Side-chain swaps in a minibinder against a Leptospira magnesium transporter

Target, a Leptospira magnesium transporter or one domain of it: MEDSKNNIIQIQIAESFMKKNTKNRFLEILRKKDRANLRKFISKENYIDWINIYTAPFEERSKIFKKYNITDFTLVFILSESITFNEKILHLGNAIEEIVGREITSIISIIPGKLALYESESEFSGFILSEPWLPKN

Starting minibinder, 89 residues: MKSEREQLEKLLSEAQKLLRKAKAGERSSEQVKNQVLMAYSSIVHILKENGNEEDKKEAHERLEEADESDDAIEIVEKLIEFLEELLSQ

Predicted structure:
Amino acid sequence: MEDSKNNIIQIQIAESFMKKNTKNRFLEILRKKDRANLRKFISKENYIDWINIYTAPFEERSKIFKKYNITDFTLVFILSESITFNEKILHLGNAIEEIVGREITSIISIIPGKLALYESESEFSGFILSEPWLPKN
Amino acid sequence: MKSEREQLEKLLSEAQKLLRKAKAGERSSEQVKNQVLMAYSSIVHILKENGNEEDKKEAHERLEEADESDDAIEIVEKLIEFLEELLSQ
């Protein structure tokens, strides 16, 4: 049962945020339950559909938290290149403290399929959204 | 509340670091391209919030151009040039 809920979240992440062709490869890895290849897939950083999704810089987090009624205690699901964090559920505040700025490639799913925080191995981090972000909302 | 300038200066610093890492072979071309696209998306957001419609349109056009490029070093260099232009205002 726990694995089916996690699979649903992972599918929602892929459906909302991944490029069509890399999404198919991701879903195959999930079907085979190949966790080492899952972490390897995440580490490649070549699957996010940046043209068709919306982003906001990490510095906008207080506005995003307010709009979506999110707190540091919100439970989040993590896809990560790190065995320490991959497929873990943490409180959002702890996930930010442990992952953001550490260059550990991760997708921190805050609202499955709608809102996540993307941590890159490079110098860029930020939110990814499946719907337009307007700060005044 | 960070100003538009402070946000753009941070992105420039990050892009310069990305260029150095890319030239050193510490990042694959796909990783570099991913980060350039993410940076442009952030720039579009910053400019949209602050009402710079002409620069926002240009940033979006550059995002599309970078996505079509196969030259990862070139698109980082172009990103840096664009950020420097924005900051020279």

The target site combines nonpolar side chains (W50, I51, P57, F124) with polar and charged ones (E45, T55, E59, E60, K63, E121). Structures and outcomes alike come from computation rather than measurement. Each trial modifies the current lead, the best design so far. Initially this is the starting design, which has no reliable placement on the target. Below, target residues are labelled as such, and all others belong to the binder.

Trial 1. Predicted affinity for the target after M38S is reduced. The swap replaces a long nonpolar side chain in helix 2 with a small hydroxyl-bearing one. Neither design docks reliably, so contacts cannot explain the decline.

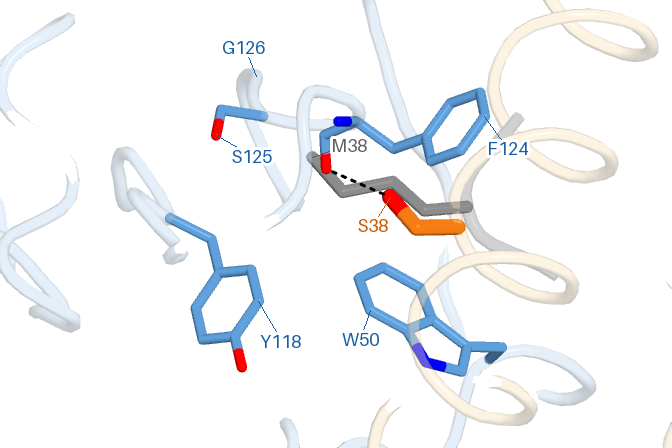
M38S near target W50, Y118 and F124, with the old side chain gray, the new one orange and target residues blue. The close-ups each come from a single predicted structure, whose polar contacts are dashed; the discussion ignores those that don't recur across predictions.

Trial 2. Relative to the current lead, Q31W gives a roughly equivalent predicted binder. A large aromatic ring on helix 2 leaves the placement unresolved, and Q31 stays.

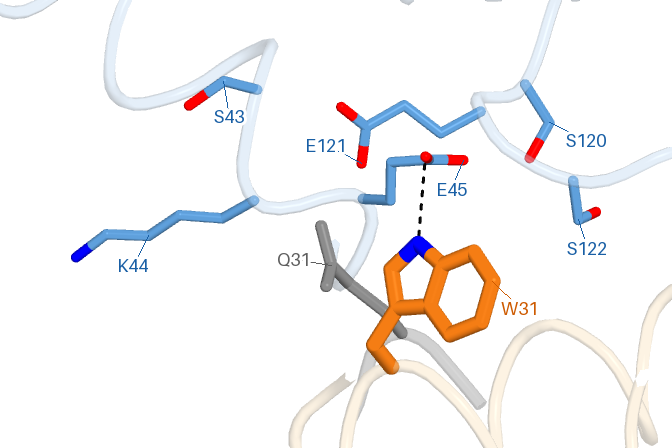
Q31W with target S43, E45 and E121.

Trial 3. The model estimates that M38P diminishes binding. Proline lacks a backbone NH and may strain helix 2, but there is no dependable complex in which to examine this. The starting design remains the current lead.

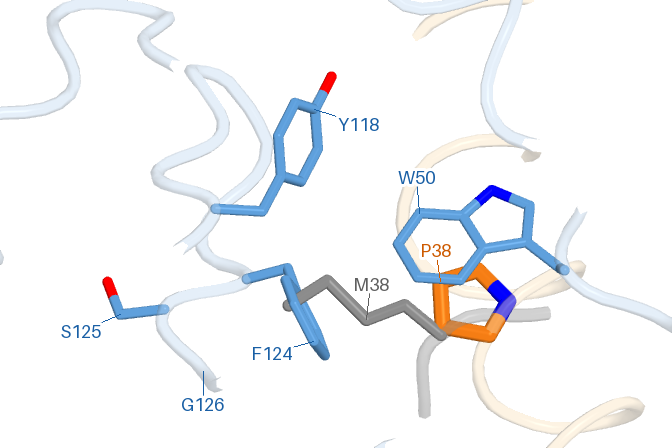
M38P with target W50, Y118 and F124.

Trial 4. With K2Q/L18F/E30R/Q35R, predicted binding stays about where it was. The swaps remove a charge near the N-terminus, add a ring to helix 1 and put two arginines on helix 2. No defined binding mode emerges, and none is kept.

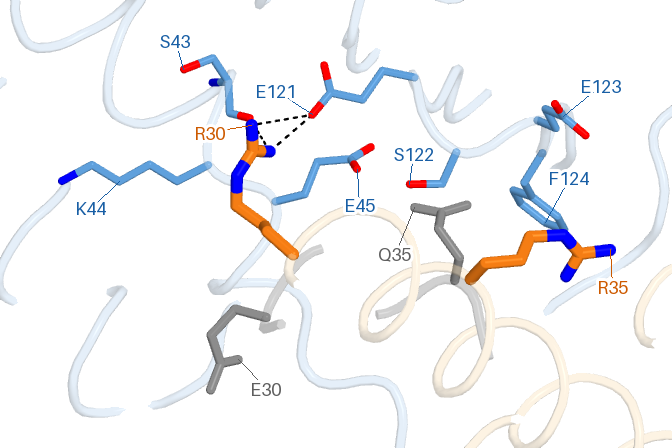
Q35R and E30R with target E45, E121 and E123.

Trial 5. For the A39I/H45Y/K48H/E64K variant, binding is predicted to improve, and a defined complex appears. On helix 2, Y45 lies against target T55, A56, P57, E60 and W133 and hydrogen-bonds to target E60. H48 meets target W133, K64 on helix 3 grazes target I51, and I39 has no consistent partner. Tyrosine, offering both a ring and a hydroxyl, is a plausible contributor, though its effect is not isolated. All four swaps enter the current lead.

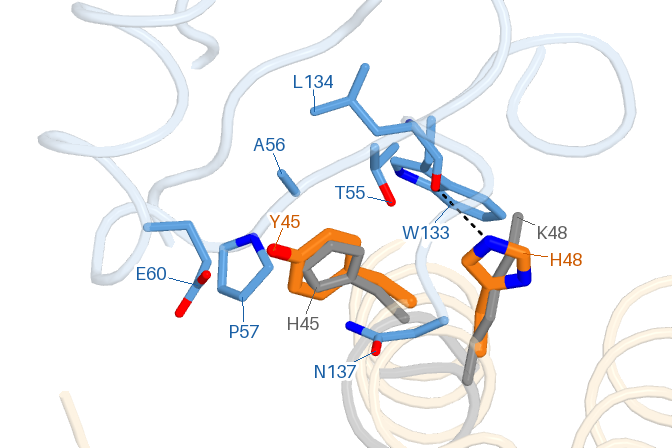
H45Y and K48H with target T55, P57, E60 and W133.

Trial 6. Computed affinity after I39L is essentially unchanged. Neither isomer consistently reaches the target from helix 2. The salt bridge from E49 to target K63 disappears without evident cost, and I39 stays.

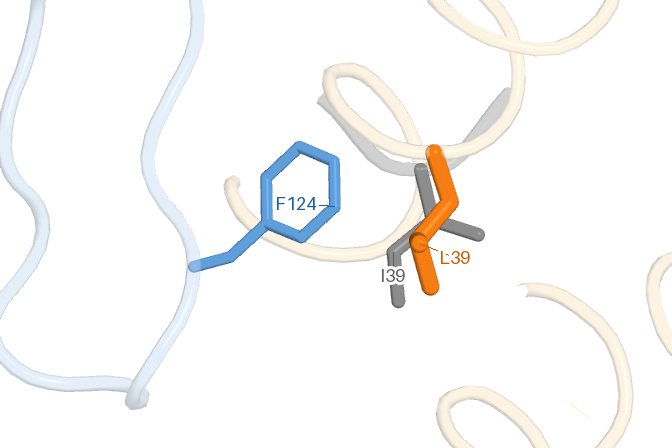
I39L with target F124.

Trial 7. Relative to the current lead, M38P gives a better predicted binder. Methionine contacts target W50, Y118, S120 and F124, while proline keeps only target W50 and F124. E49 gains a backbone hydrogen bond with target K136, and those from Q31 to target E121 and N34 to target W50 are lost. The compact ring may suit this aromatic patch once the binder is seated, which would reconcile the result with trial 3. P38 is carried forward.

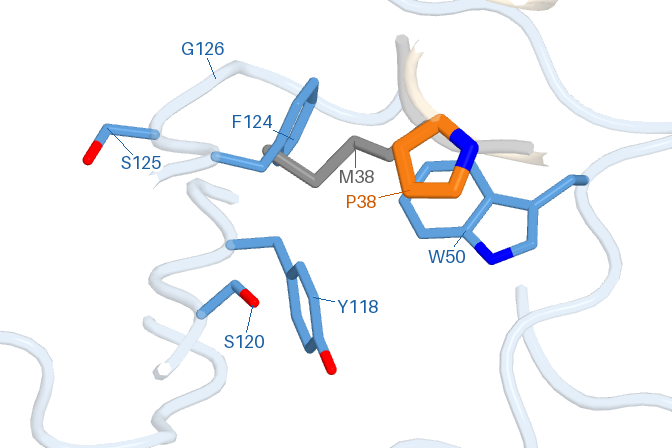
M38P with target W50, Y118, S120 and F124.

Trial 8. The model estimates that M1R/S41D/Y45M/K64A sharply diminishes binding, and the placement becomes uncertain. In the current lead, M1 touches target E60, S41 hydrogen-bonds to target T55, K64 rests on target I51, and Y45 covers target P57 while bonding to target E60. Losing the tyrosine or forcing a carboxylate against the target strand could each be costly, but the effects cannot be separated. The set is discarded.

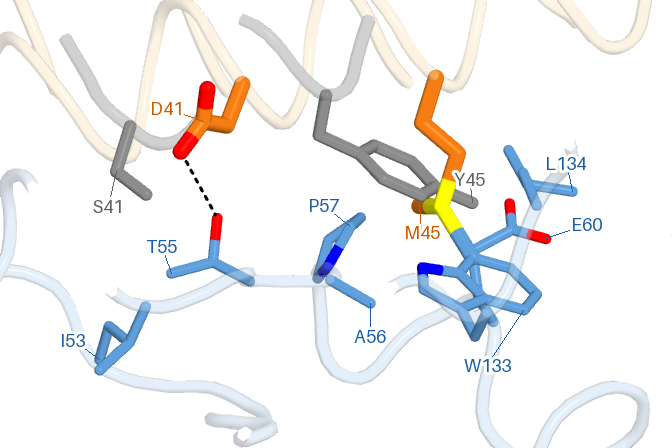
Y45M and S41D with target T55, P57 and E60.

Trial 9. With E30L/L37I/D67T, predicted binding gets much worse, and no reliable complex remains. Leucine cannot reproduce the hydrogen bond from E30 to target N46. The other swaps put beta-branched residues into helices where L37 meets target W50 and D67 meets target I51, possibly disturbing the fit. Any of the three may be responsible, and none is kept.

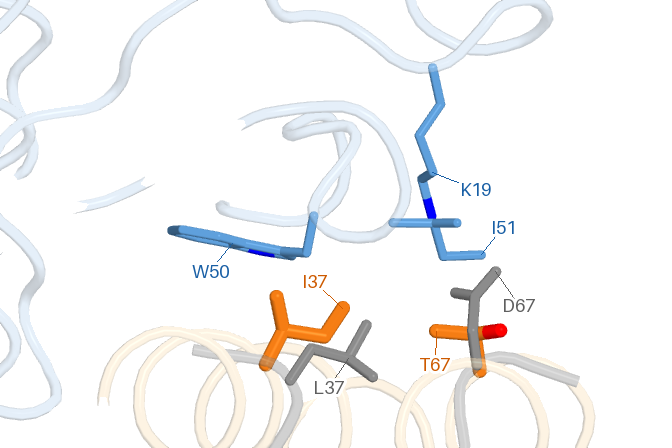
D67T and L37I, laid onto the earlier design's pose, with target K19, W50 and I51.

Trial 10. For the K56I variant, binding is expected to deteriorate. K56 on helix 3 has no stable target partner, whereas isoleucine brushes target I8 in a different binding mode. An exposed nonpolar group may encourage that alternative placement. K56 stays.

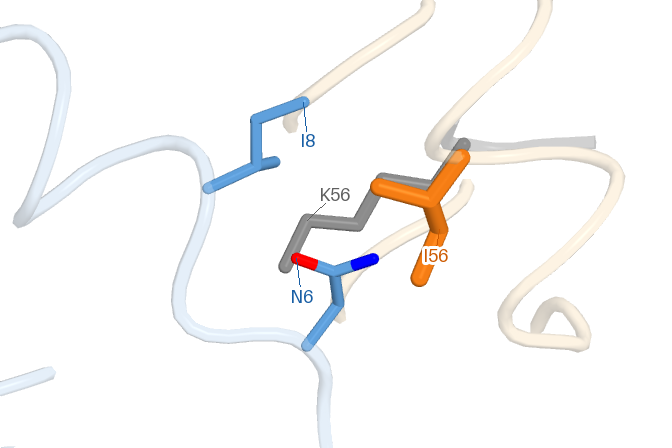
K56I with target N6 and I8, the old binder laid onto the new pose.

Trial 11. Predicted affinity after S42A is improved. Serine on helix 2 only skims target T55 and F124, while alanine sits against target P57 and F124, suggesting that this nonpolar spot prefers a methyl group to a hydroxyl. Elsewhere, K2 and K10 gain contact with target E59, while V44 leaves target W133 and H48 loses a hydrogen bond to the backbone of target L134. A42 joins the current lead.

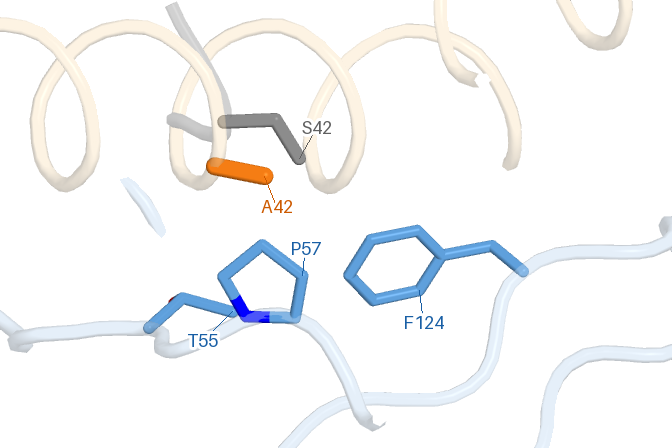
S42A with target T55, P57 and F124.

Trial 12. Relative to the current lead, I39M gives a far poorer predicted binder. The light contact with target F124 disappears, and K2 and K10 both lose target E59, including the K10 salt bridge. Since leucine is tolerated in an earlier lead, a branched aliphatic residue here may help position neighbouring parts of the binder. I39 is retained.

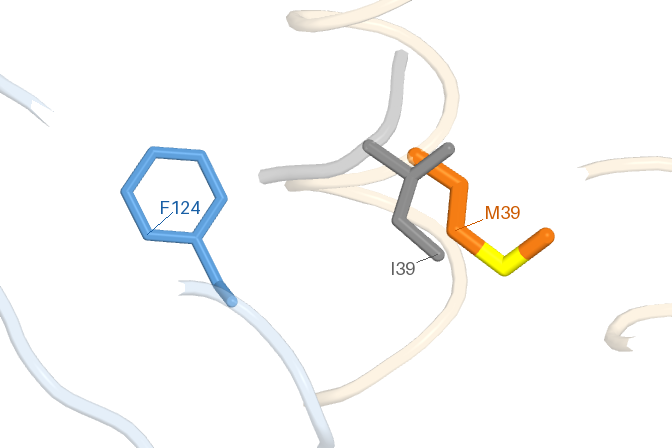
I39M with target F124.

Trial 13. The model estimates that S41I greatly diminishes binding. Isoleucine removes the helix 2 hydroxyl that bonds to target T55, and the binder no longer docks reliably. A need for a small, neutral hydrogen-bonding group would fit both this result and the variant containing S41D. S41 stays.

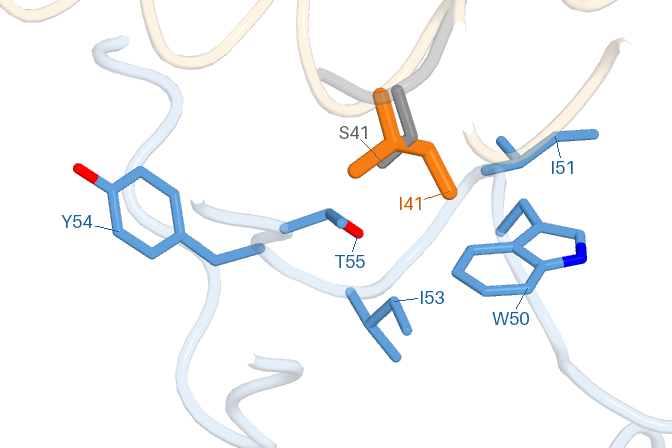
S41I, laid onto the earlier design's pose, with target W50, I53 and T55.

Trial 14. With M1H/Q7L/Q31K, predicted binding gets better. Q31 only grazes target E121, whereas lysine forms salt bridges with target E45 and E121 and hydrogen-bonds to the backbone of target S43. On helix 1, Q7L trades a hydrogen bond to target E60 for packing against it, and M1H gives up contact with target K63. Charge complementarity at position 31 is a reasonable explanation, but it is not tested alone. All three swaps are carried forward.

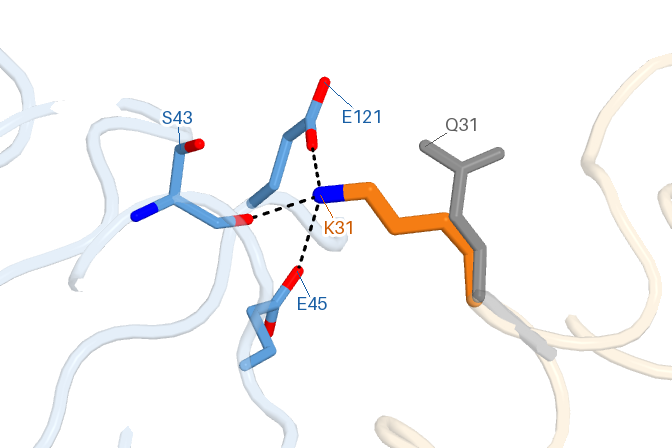
Q31K with target S43, E45 and E121.

Trial 15. For the R5K/E14R/A72G variant, modelled binding persists largely unchanged. E14R on helix 1 exchanges packing against target F124 for a salt bridge with target E59, perhaps an even trade. Positions 5 and 72, on helices 1 and 4, have no regular target partner before or after. The set is not adopted.

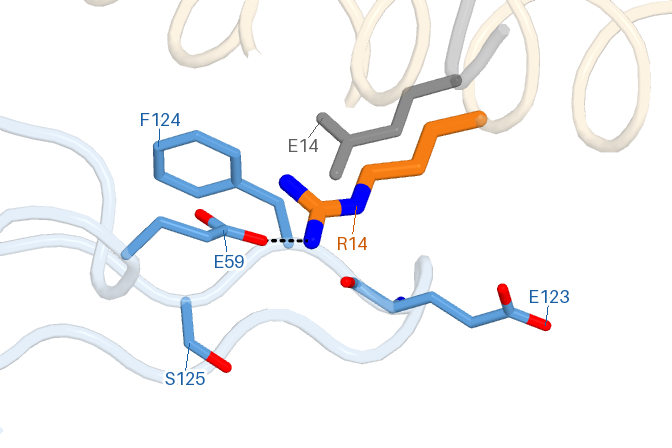
E14R with target E59 and F124.

Trial 16. Predicted affinity after R5K alone is about the same. The swap conserves a positive charge outside the interface. V44 regains contact with target W133 to no clear benefit, and the current lead stands.

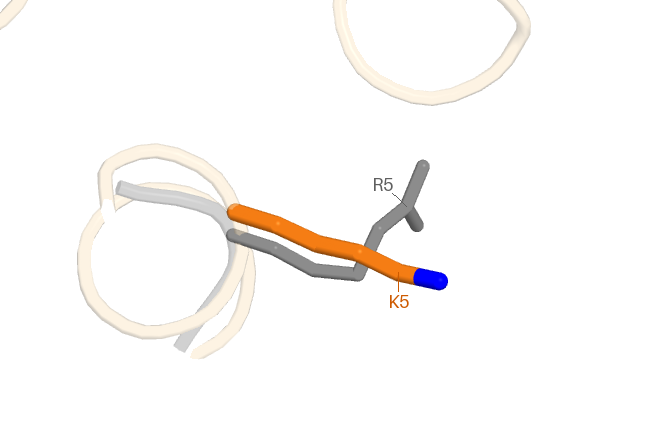
R5K, with no target residue near enough to draw.

Trial 17. Relative to the current lead, S13A/K56A/E84Q gives a comparable predicted binder. These positions, on helices 1, 3 and 4, do not steadily engage the target in either form. Tolerance of alanine at 56 suggests that trial 10 reflects adding isoleucine more than losing lysine, although the backgrounds differ. The swaps are not kept.

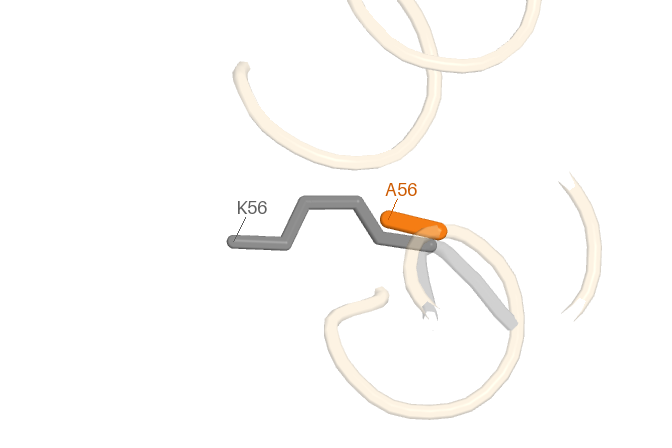
K56A, with no target residue close enough to show.

Trial 18. The model estimates that E84Q alone does not appreciably change binding. Neither the acid nor its neutral amide has a lasting target contact from helix 4, and E84 stays.

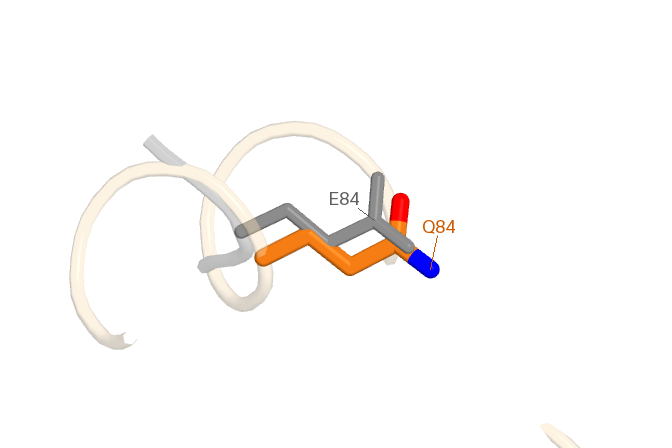
E84Q, with no target residue within drawing range.

The best design overall is the lead from trial 14. It carries M1H/Q7L/Q31K/M38P/A39I/S42A/H45Y/K48H/E64K, has a confidently modelled interface and is predicted to bind far better than the start.

Final sequence: HKSERELLEKLLSEAQKLLRKAKAGERSSEKVKNQVLPIYSAIVYILHENGNEEDKKEAHERLKEADESDDAIEIVEKLIEFLEELLSQ

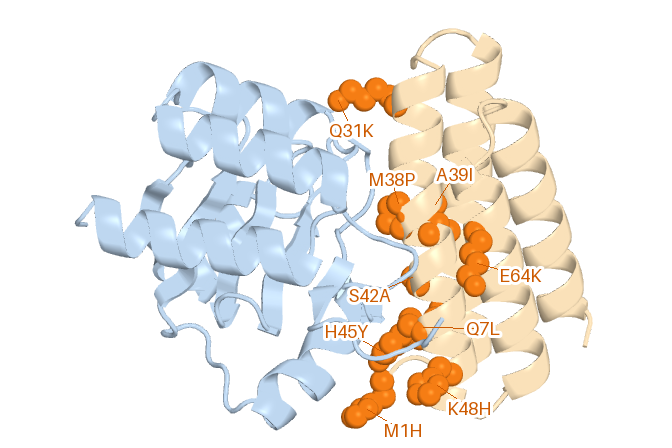
The whole final complex, with the target pale blue, the binder pale orange and side chains that differ from the start as orange spheres.

The predictions favor an interface centred on helix 2. Position 41 suits a small hydroxyl: serine hydrogen-bonds to target T55 and the backbone of target W50 and I53. Compact nonpolar residues flank it, with P38 against target W50 and F127 and A42 against target P57 and F127. Position 39 suits a branched aliphatic side chain beside target F124. Y45 supplies a ring along target Y54 to P57 and a hydrogen bond to target E60, while K31 supplies a positive charge between target E45 and E121, though support for both comes from grouped swaps.

Around this core, the favored design keeps L37 on target W50 and helix 3 residues H60, L63, K64 and D67 around target I51. Salt bridges join K10, K21 and E49 to target E59, E123 and K63, respectively.

The predictions disfavor isoleucine at 41 or 56, methionine at 39, and the combinations M1R/S41D/Y45M/K64A and E30L/L37I/D67T. Conservative swaps away from the interface offer little. Proline at 38 is favored only in a binder that already has a defined placement, so a swap rejected early can merit another trial once the interface has formed.